Our target is a POZ-domain protein of the SKP1 family from the hornbeam Carpinus fangiana; SKP1 proteins are best known as adaptors in ubiquitin ligases that mark other proteins for destruction. Here is its chain:

Target sequence: MSTKSSLKKITLKSSDGEVFKVDKAIALESPTIKHMIKEDCVDNVIYIPNVSSKILAKVIKYCKKHVKAQSTNPEERTSDDDLSAWA

Where does the binder sit? Mostly along strands of the target, from Lys9 to Lys13 and from Gly17 to Asp23, with Val45 on a neighbouring strand and Ile60 and Lys64 on a helix. It is a mixed surface: greasy patches at Val19, Phe20, Val22 and Val45, many lysines, and acidic Glu18 and Asp23.

The binder is an antibody Fv, with a heavy chain (H:) and a light chain (L:), each numbered sequentially from its first residue.

Starting binder sequence: VH: QVQLVQSGPEVKKPGASVKVSCKASGYNVTDSVISWVRQAPGQGLEWLGWILFDNGLTNYAQKFQGRVTMTTDTSTSTASMELRSLRSDDTAVYYCARDNGYEEDEGVSTLRYRFDPWGQGTLVTVSS VL: DIQMTQSPVSLSASVGDRVTITCRASQSVSSYLNWYQQKPGRAPKLLIYYASRLHTGGPSRFSGRGSETEFSLTISSLQPEDFATYYCQQGYSNPVTFGQGTKLEIK

Predicted structure:
Amino acid sequence: MSTKSSLKKITLKSSDGEVFKVDKAIALESPTIKHMIKEDCVDNVIYIPNVSSKILAKVIKYCKKHVKAQSTNPEERTSDDDLSAWA
Amino acid sequence: QVQLVQSGPEVKKPGASVKVSCKASGYNVTDSVISWVRQAPGQGLEWLGWILFDNGLTNYAQKFQGRVTMTTDTSTSTASMELRSLRSDDTAVYYCARDNGYEEDEGVSTLRYRFDPWGQGTLVTVSS
Amino acid sequence: DIQMTQSPVSLSASVGDRVTITCRASQSVSSYLNWYQQKPGRAPKLLIYYASRLHTGGPSRFSGRGSETEFSLTISSLQPEDFATYYCQQGYSNPVTFGQGTKLEIK
Repeated sequence: MSTKSSLKKITLKSSDGEVFKVDKAIALESPTIKHMIKEDCVDNVIYIPNVSSKILAKVIKYCKKHVKAQSTNPEERTSDDDLSAWA
Repeated sequence: QVQLVQSGPEVKKPGASVKVSCKASGYNVTDSVISWVRQAPGQGLEWLGWILFDNGLTNYAQKFQGRVTMTTDTSTSTASMELRSLRSDDTAVYYCARDNGYEEDEGVSTLRYRFDPWGQGTLVTVSS
Repeated sequence: DIQMTQSPVSLSASVGDRVTITCRASQSVSSYLNWYQQKPGRAPKLLIYYASRLHTGGPSRFSGRGSETEFSLTISSLQPEDFATYYCQQGYSNPVTFGQGTKLEIK
């Protein structure tokens, strides 16, 4: 009897070496990360090339925001500059 | 009781390598992060990097990139740090420490580098 | 790299004194600032984390405060066992960096 979010985290490693462990639902809000999860199902670790921890933190914040927004009306992502385009 | 026990002191010549081990006990090491920190005689503390026990993922301080290799062995609950191409200014006490600083916020956990406990330290002396 | 600067470098005080040690970061570390106590010949020991939270088992005479770039550790009534070197450490970004230490000696 476990909740989906408490059981499944994806480990994201930035190019400068910081680690973020995020609920899978949050990680899946990024199409780029979602694609990496499908292609690389190894120990739930995704290496993010050429993205610093500063930028990755902003991407994750964007994904958190959109997971909450999707609880009422899951639709297209409204682009938030280069962060959304990167995803 | 959570405990980190390190290997004994080492004496090395310049150009050699040293490997320091750190055996963890008293907790489940699977989700554990081990950092390595050194202290030269009479000096402050300098972080070398960390390793995750569960998958061997590492992050090295840029100063040590290329000279340091960290590994884990989950069957023995042991983390190891190897420093290569030793110089006299690598003389220091080398500590392992558990990073107890994961901070959870709404489905995101980040590491915030809170070290507790520390191993007892391993003196590495590099001299001609 | 975030440079951490402690003041004073050393300090002599009497049992019962109130002692304050400061730590300044070269850029903001939010509240991700830890304090360690190190006695001679021993490993460092976590004392304060997240700027102001006393680690489990730490004496209540120790307190921490501050945020962003300015932090302090206060001992409200110095005891003989508080003779040690104290280090601040930022946990905000890599590389992890420590202050240079403050050696506290009992008069």

Every structure and every binding outcome here is a computer estimate drawn from predicted interfaces; nothing has been measured. Each trial changes the best design so far, which we call the parent, and a variant replaces the parent only if it is predicted to bind better.

## H:Leu57 to Glu

Suppose we swap H:Leu57 for Glu. Would that be an upgrade for binding? No, the prediction is more of a wash, and the parent stays. In the parent, H:Leu57 packs against the target's Lys13 and Val45. The glutamate forms a salt bridge with Lys13, packs on Val45 and Tyr47, and hydrogen-bonds to Tyr47. Probably the new charge pairing offsets the greasy contact given up.

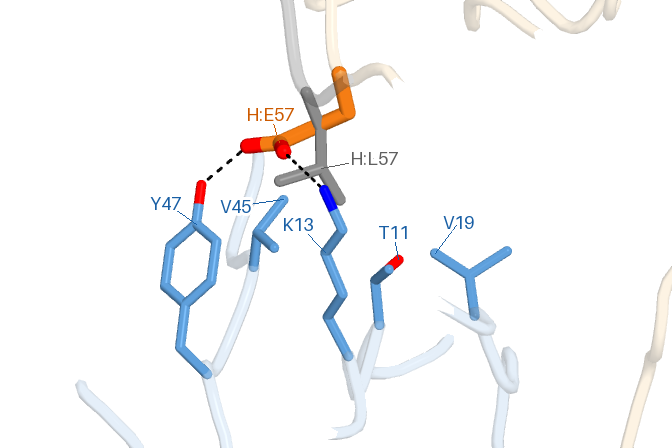
H:Leu57 to Glu beside target residues Lys13, Val45 and Tyr47, with the old side chain gray, the new one orange and the target blue. Here and below, any dashes link polar atoms that lie close in one sampled model; the discussion ignores those that don't recur across predictions.

## H:Asn59 to Arg, H:Glu106 to Gln, L:Asn94 to Arg

Weaker or stronger: the binder with all three of these substitutions? Weaker, and by a large margin, according to the prediction; the parent stays. There, H:Asn59 hydrogen-bonds to the backbone of Gly17, H:Glu106 has a salt bridge with Lys68, and L:Asn94 bonds to Glu18 and to the backbone of Asp16. The variant's placement on the target is too uncertain to read new contacts. Glutamine, being neutral, cannot keep a salt bridge, but the trial cannot tell us which substitution does the harm.

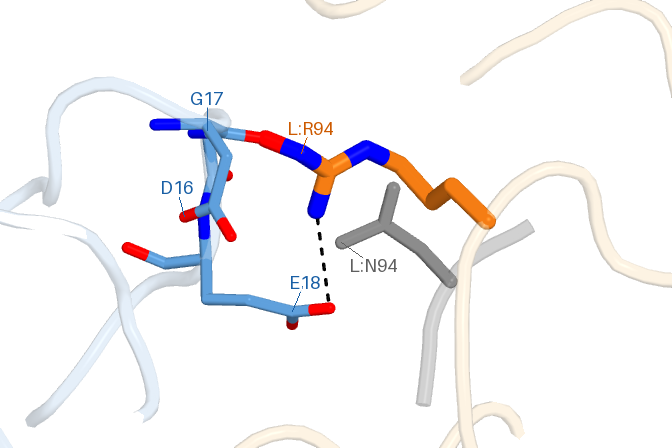
L:Asn94 to Arg, with target residues Asp16, Gly17 and Glu18.

## H:Ser109 to Glu

After H:Ser109 becomes Glu, is binding to the target going down? Yes, it is predicted to go down, plainly, and the serine stays. H:Ser109 pairs backbone to backbone with the target's Lys21. You might expect an acid to welcome a lysine, yet the model finds no reliable placement for this variant. Perhaps the larger side chain is simply hard to accommodate here.

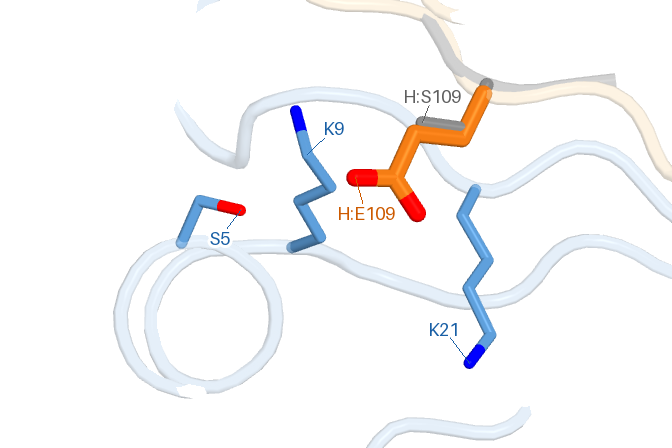
H:Ser109 to Glu, with target residues Ser5, Lys9 and Lys21.

## H:Gly107 to Asn

Is H:Gly107 to Asn bad news for the binder? Yes, very bad news by the prediction, and the parent keeps its glycine. That glycine's backbone hydrogen-bonds to Lys9 and pairs with the backbone of Asp23. With asparagine, the binding pose is no longer trustworthy. Glycine has no side chain and unusual backbone freedom, so asparagine may disturb the loop shape these contacts need.

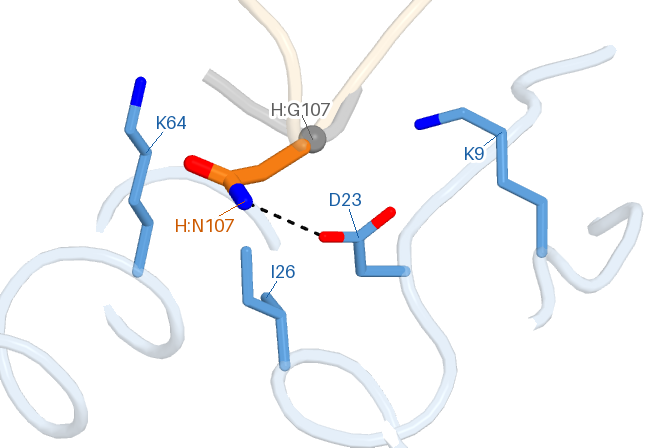
H:Gly107 to Asn, with target residues Lys9, Asp23, Ile26 and Lys64.

## H:Leu52 to Ser, H:Asp54 to Phe, L:Asn94 to Thr

Relative to the parent, is this triple variant a tighter or a looser binder? Much looser, the model predicts, so nothing is carried forward. H:Leu52 and H:Asp54 only graze Lys21 in the parent, while L:Asn94 holds Glu18 and the backbone of Asp16. The variant gives no dependable pose. Losing asparagine's amide group may contribute, but the substitutions are not separated here.

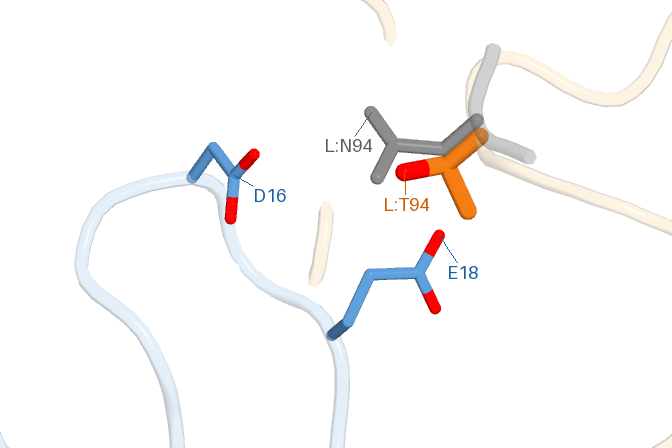
L:Asn94 to Thr, with the variant laid onto the earlier design's pose near target residues Asp16 and Glu18.

## L:Asn94 to Lys

Suppose L:Asn94 alone becomes Lys. An upgrade? No, a plain downgrade in the prediction, and asparagine remains. Now the position is tested by itself. A positive charge near Glu18 sounds attractive, but the modelled complex becomes unreliable. A likely reason is that lysine lacks the amide group through which asparagine bonds to both Glu18 and the backbone of Asp16.

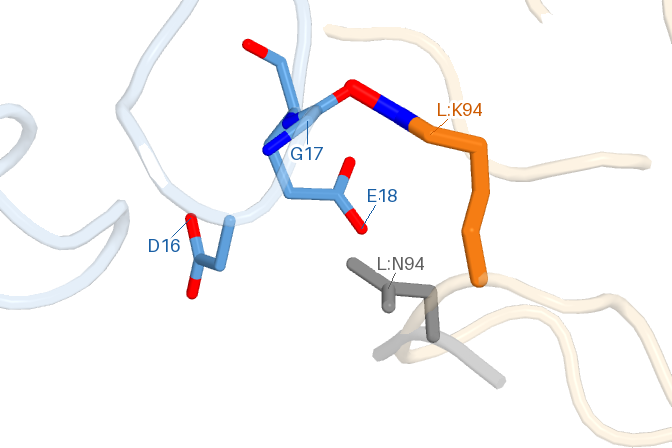
L:Asn94 to Lys, with target residues Asp16, Gly17 and Glu18.

## H:Thr110 to Tyr

Weaker or stronger: the binder with H:Thr110 to Tyr? Weaker, by a wide margin, the prediction says; threonine stays. It packs on the target's Phe20. An aromatic ring facing another might seem promising, but no settled pose emerges for the tyrosine. Its bulk may not fit, though without a clear pose that remains a guess.

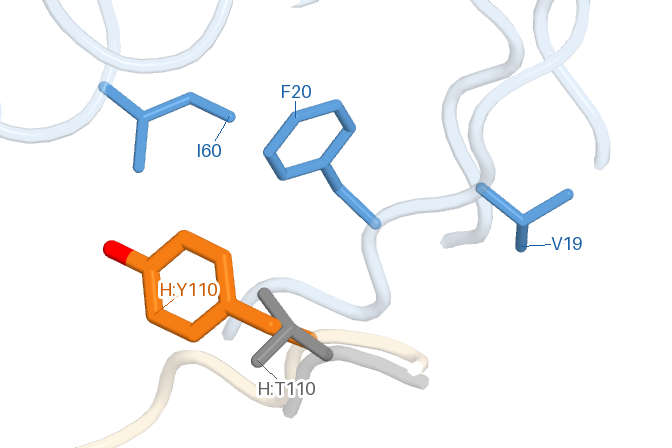
H:Thr110 to Tyr, with target residues Val19, Phe20 and Ile60.

## H:Thr110 to Arg

Same position, different chemistry: after H:Thr110 to Arg, does binding go down? No, it is predicted to go up instead, and arginine enters the parent. It still packs on Phe20, and it adds packing and a salt bridge with Glu18. That opposite-charge pairing probably helps, and tyrosine could not supply it.

The binder also shifts. H:Trp50 now packs on Lys13, H:Leu52 on Thr11 and H:Asp54 on Val45, while H:Asn59 loses the backbone of Gly17 and the salt bridges from H:Glu104 to Lys9 and H:Asp105 to Lys64 disappear.

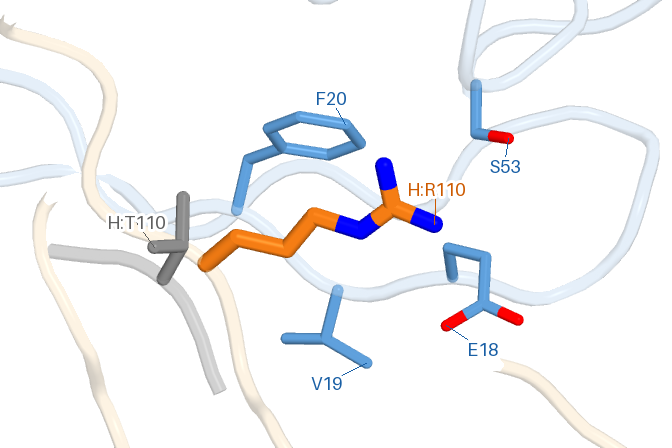
H:Thr110 to Arg, with target residues Glu18, Val19, Phe20 and Ser53.

## H:Asp54 to Lys, H:Leu57 to Ile, H:Ser109 to Arg

Is this trio bad news for binding? Yes, the predicted loss is large, and the parent is unchanged. In it, H:Asp54 bonds to the backbone of Asn44 and packs on Val45, although the acidic Asp43 sits close by. H:Leu57 packs on Lys13 and Tyr47, and H:Ser109 pairs with the backbone of Lys21. The variant's pose cannot be trusted. Arginine would put like charge near Lys21, a possible cost, but blame cannot be assigned.

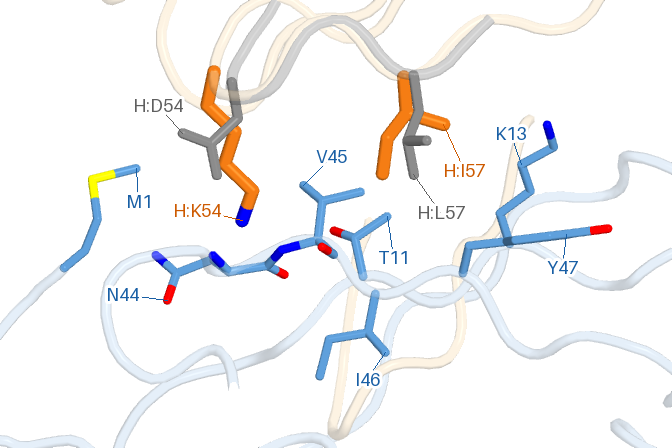
H:Leu57 to Ile and H:Asp54 to Lys, with the variant laid onto the earlier design's pose near target residues Lys13, Asn44, Val45 and Tyr47.

## H:Leu57 to Val

Relative to the parent, is H:Leu57 to Val tighter or looser? Looser, the prediction says, and leucine stays. Valine packs on Val45 but gives up Lys13 and Tyr47. Nearby, H:Leu52 leaves Thr11, H:Asp54 leaves Val45, and H:Asn55 loses its bond to the backbone of Val45. The shorter side chain may cover less of the target in this pose.

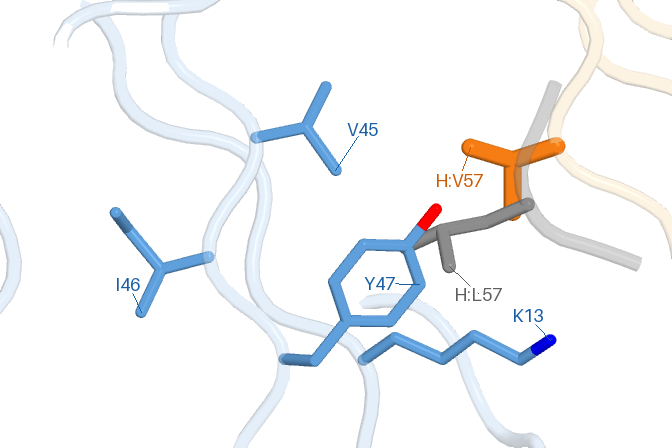
H:Leu57 to Val, with target residues Lys13, Val45, Ile46 and Tyr47.

## H:Leu52 to Ser, H:Val108 to Ile, H:Arg110 to Phe

Suppose these three are swapped together. An upgrade? No, a severe downgrade by the prediction, and none is kept. In the parent, H:Leu52 packs on Thr11, H:Val108 nestles against Phe20, Ala57, Ile60 and Lys61, and H:Arg110 pairs with Glu18. The variant has no believable pose. Phenylalanine has no charge to offer Glu18, a plausible part of the loss, but only a part we can suspect.

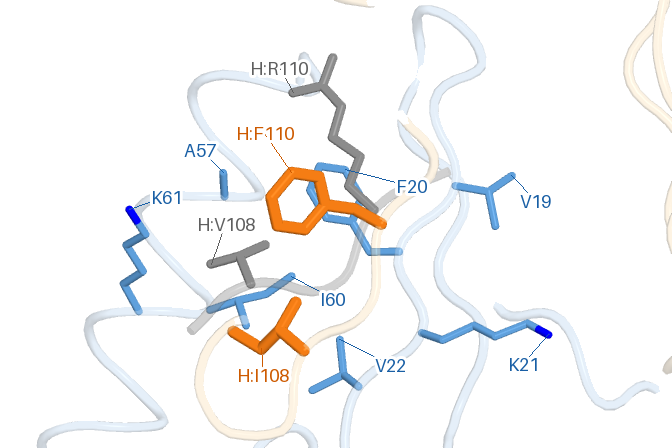
H:Val108 to Ile and H:Arg110 to Phe, with target residues Phe20, Val22, Ala57, Ile60 and Lys61.

## H:Asp54 to Tyr, H:Thr58 to Asn, H:Glu106 to Leu

Weaker or stronger with this combination? Far weaker, as predicted, so the parent stands. This time we can see contacts. H:Tyr54 packs on Asp43 and Val45, but the bond to the backbone of Asn44 is gone. H:Asn58 keeps its backbone bond to Lys13. H:Leu106 gains a backbone bond to Lys64 but loses the salt bridge with Lys61, as an uncharged side chain must. H:Asp105 even gains a salt bridge with Lys64. The contacts do not explain so large a drop, or say which substitution causes it.

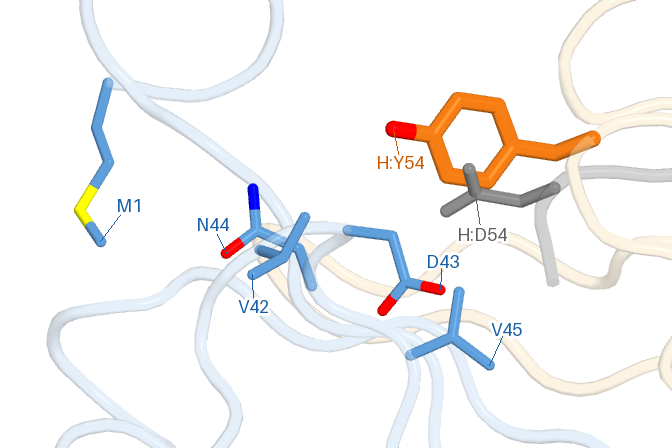
H:Asp54 to Tyr, with target residues Asp43, Asn44 and Val45.

## H:Tyr102 to Trp

After H:Tyr102 to Trp, is binding going down? No, it is predicted to go up, and tryptophan joins arginine 110 in the parent. Both aromatic residues pack on Val19 and Lys21; tryptophan's larger surface may do so more fully.

The pose shifts again. H:Asp105 regains its salt bridge with Lys64 and adds a backbone bond there, and the backbone of H:Gly107 again reaches Lys9. In exchange, H:Trp50 leaves Lys13, H:Leu52 leaves Thr11 and H:Asp54 leaves Val45.

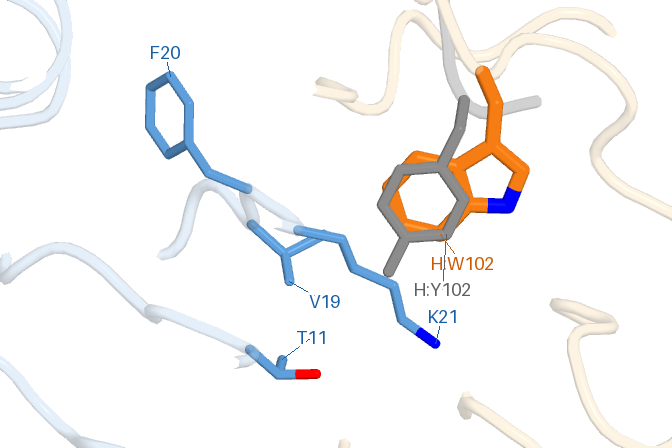
H:Tyr102 to Trp, with target residues Thr11, Val19, Phe20 and Lys21.

## H:Ser109 to Asn

Is H:Ser109 to Asn bad news? Yes, predicted to be seriously bad, and serine remains. Yet asparagine keeps the backbone pairing with Lys21 and even packs on it. Elsewhere, H:Asp105 loses Lys64 and H:Gly107 loses Lys9, while H:Glu104 and H:Glu106 pick up salt bridges with Lys64 and Lys61. This exchange does not clearly account for the drop; asparagine's extra size is one possible cause.

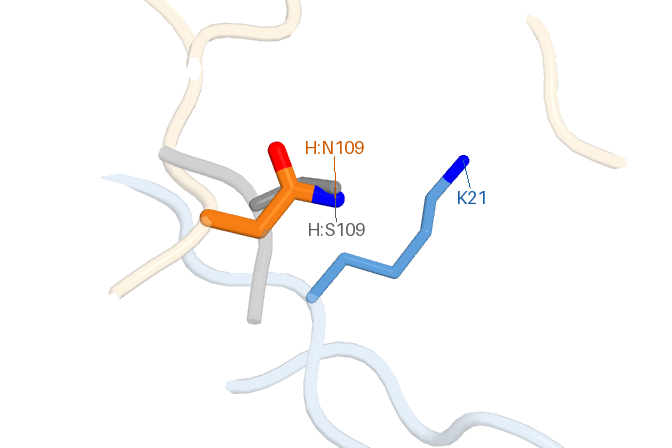
H:Ser109 to Asn, with target residue Lys21.

## H:Leu57 to Val, on the new parent

We ask again, because the surroundings have changed: is H:Leu57 to Val now tighter or looser? Neither; predicted affinity matches the parent, which keeps leucine. Valine holds Val45 and Tyr47 but drops Lys13. L:Asn94 packs on Glu18 but loses the backbone of Asp16. The cost of a shorter side chain seems to depend on the pose around it.

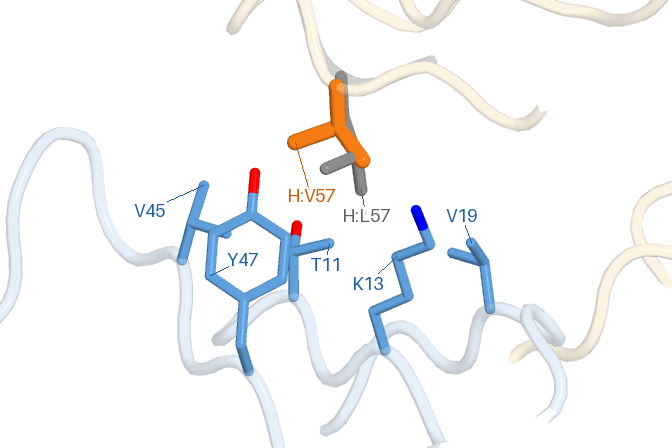
H:Leu57 to Val in the newer parent, with target residues Lys13, Val45 and Tyr47.

## H:Leu57 to Phe, H:Thr58 to Lys, H:Leu111 to Val

Suppose these three go in together. An upgrade? No, a large downgrade is predicted, and the parent is untouched. There, H:Leu57 packs on Lys13, Val45 and Tyr47, the backbone of H:Thr58 bonds to Lys13, and H:Leu111 pairs with and packs on Val19. The variant's pose is unresolved. A lysine at 58 would bring like charge towards Lys13, which may hurt, but the trial isolates nothing.

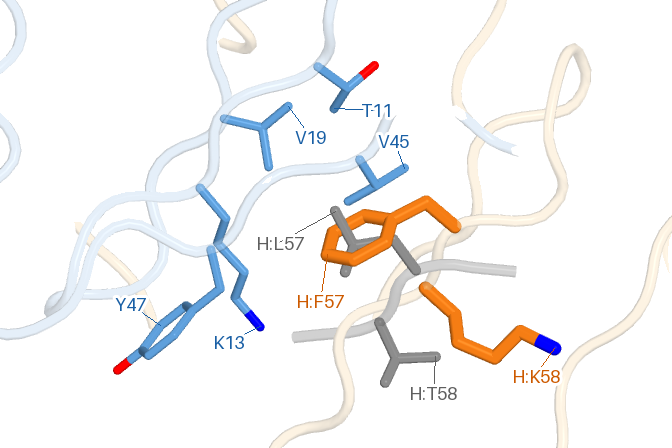
H:Leu57 to Phe and H:Thr58 to Lys, with target residues Lys13, Val19, Val45 and Tyr47.

## L:Tyr92 to Gly

Weaker or stronger: the binder with L:Tyr92 to Gly? Neither, by the prediction, and tyrosine stays for now. It has no lasting contact with the target, and glycine comes only marginally near Glu18. H:Asn59 gains a bond to the backbone of Gly17, while L:Asn94 loses its side-chain bond to Glu18. Removing a side chain that holds nothing would be expected to cost little.

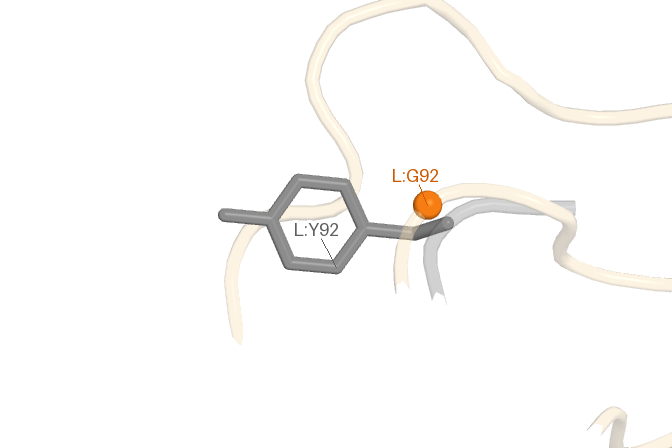
L:Tyr92 to Gly, where no target residue is close enough to be drawn.

## H:Leu57 to Val, H:Asp99 to Asn, L:Tyr92 to Gly

After these three together, is binding going down? No, it is predicted to go up, and all three enter the parent. H:Val57 packs on Val45, giving up Lys13 and Tyr47. H:Asn99, like the aspartate before it, has no steady contact with the target. H:Asn55 gains a bond to Thr11 and the backbone of H:Glu106 one to Lys64, while H:Gly107 loses Lys9 and L:Asn94 loses the backbone of Asp16.

Which substitution deserves the credit? Valine and glycine were each level alone on this same parent, and H:Asp99 to Asn was never tried alone. It may be the asparagine or the combination; the contacts do not decide.

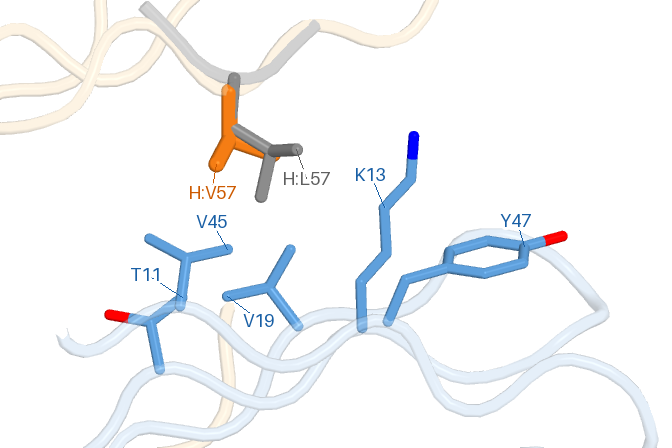
H:Leu57 to Val within the triple variant, with target residues Thr11, Lys13, Val45 and Tyr47.

## What this target wants

The last variant is the overall best, predicted to bind far better than the starting design. It carries H:Val57, H:Asn99, H:Trp102, H:Arg110 and L:Gly92.

Final binder sequence: VH: QVQLVQSGPEVKKPGASVKVSCKASGYNVTDSVISWVRQAPGQGLEWLGWILFDNGVTNYAQKFQGRVTMTTDTSTSTASMELRSLRSDDTAVYYCARNNGWEEDEGVSRLRYRFDPWGQGTLVTVSS VL: DIQMTQSPVSLSASVGDRVTITCRASQSVSSYLNWYQQKPGRAPKLLIYYASRLHTGGPSRFSGRGSETEFSLTISSLQPEDFATYYCQQGGSNPVTFGQGTKLEIK

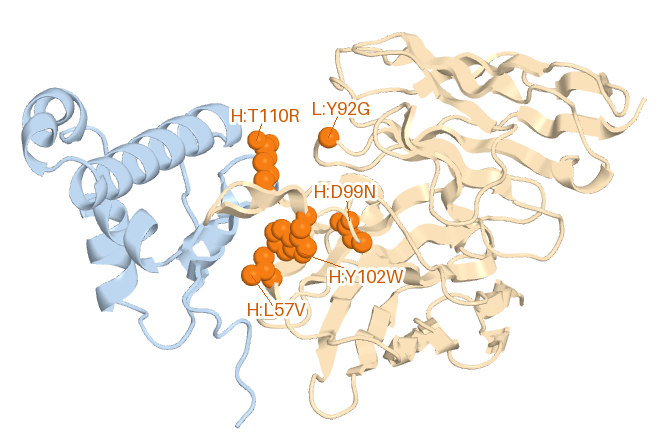
The whole final complex, with the target pale blue, the binder pale orange, and the side chains that differ from the start as orange spheres.

So what do the predictions favor? At H:102, a broad aromatic against Val19 and Lys21, with tryptophan preferred over tyrosine. At H:110, arginine, which packs on Phe20; its salt bridge with Glu18 appears when it first enters but not in the final model, so that explanation stays tentative. Tyrosine fails there alone, and phenylalanine fails in company.

Keep H:109 small, since every larger residue tried is predicted to be worse, though arginine came with other changes. Keep glycine at H:107, where the backbone pairs with Asp23. Keep asparagine at L:94, bonded to Glu18 and nearby backbone; lysine alone is worse, and arginine and threonine fall in mixed trials.

H:57 is more tolerant: it wants something that packs on Val45, but whether valine costs anything depends on the surroundings. Acids suit the lysines: in the final model H:Asp31 and H:Asp54 pair with Lys21, and H:Asp105 and H:Glu106 with Lys64. Replacing H:Asp54 or H:Glu106 appears only in losing combinations, so caution is wiser than certainty. The same holds for H:Leu52, H:Thr58, H:Val108 and H:Leu111.

Above all, avoid bulk where the loop's backbone meets the strand, and do not assume that an attractive charge will rescue a poor fit.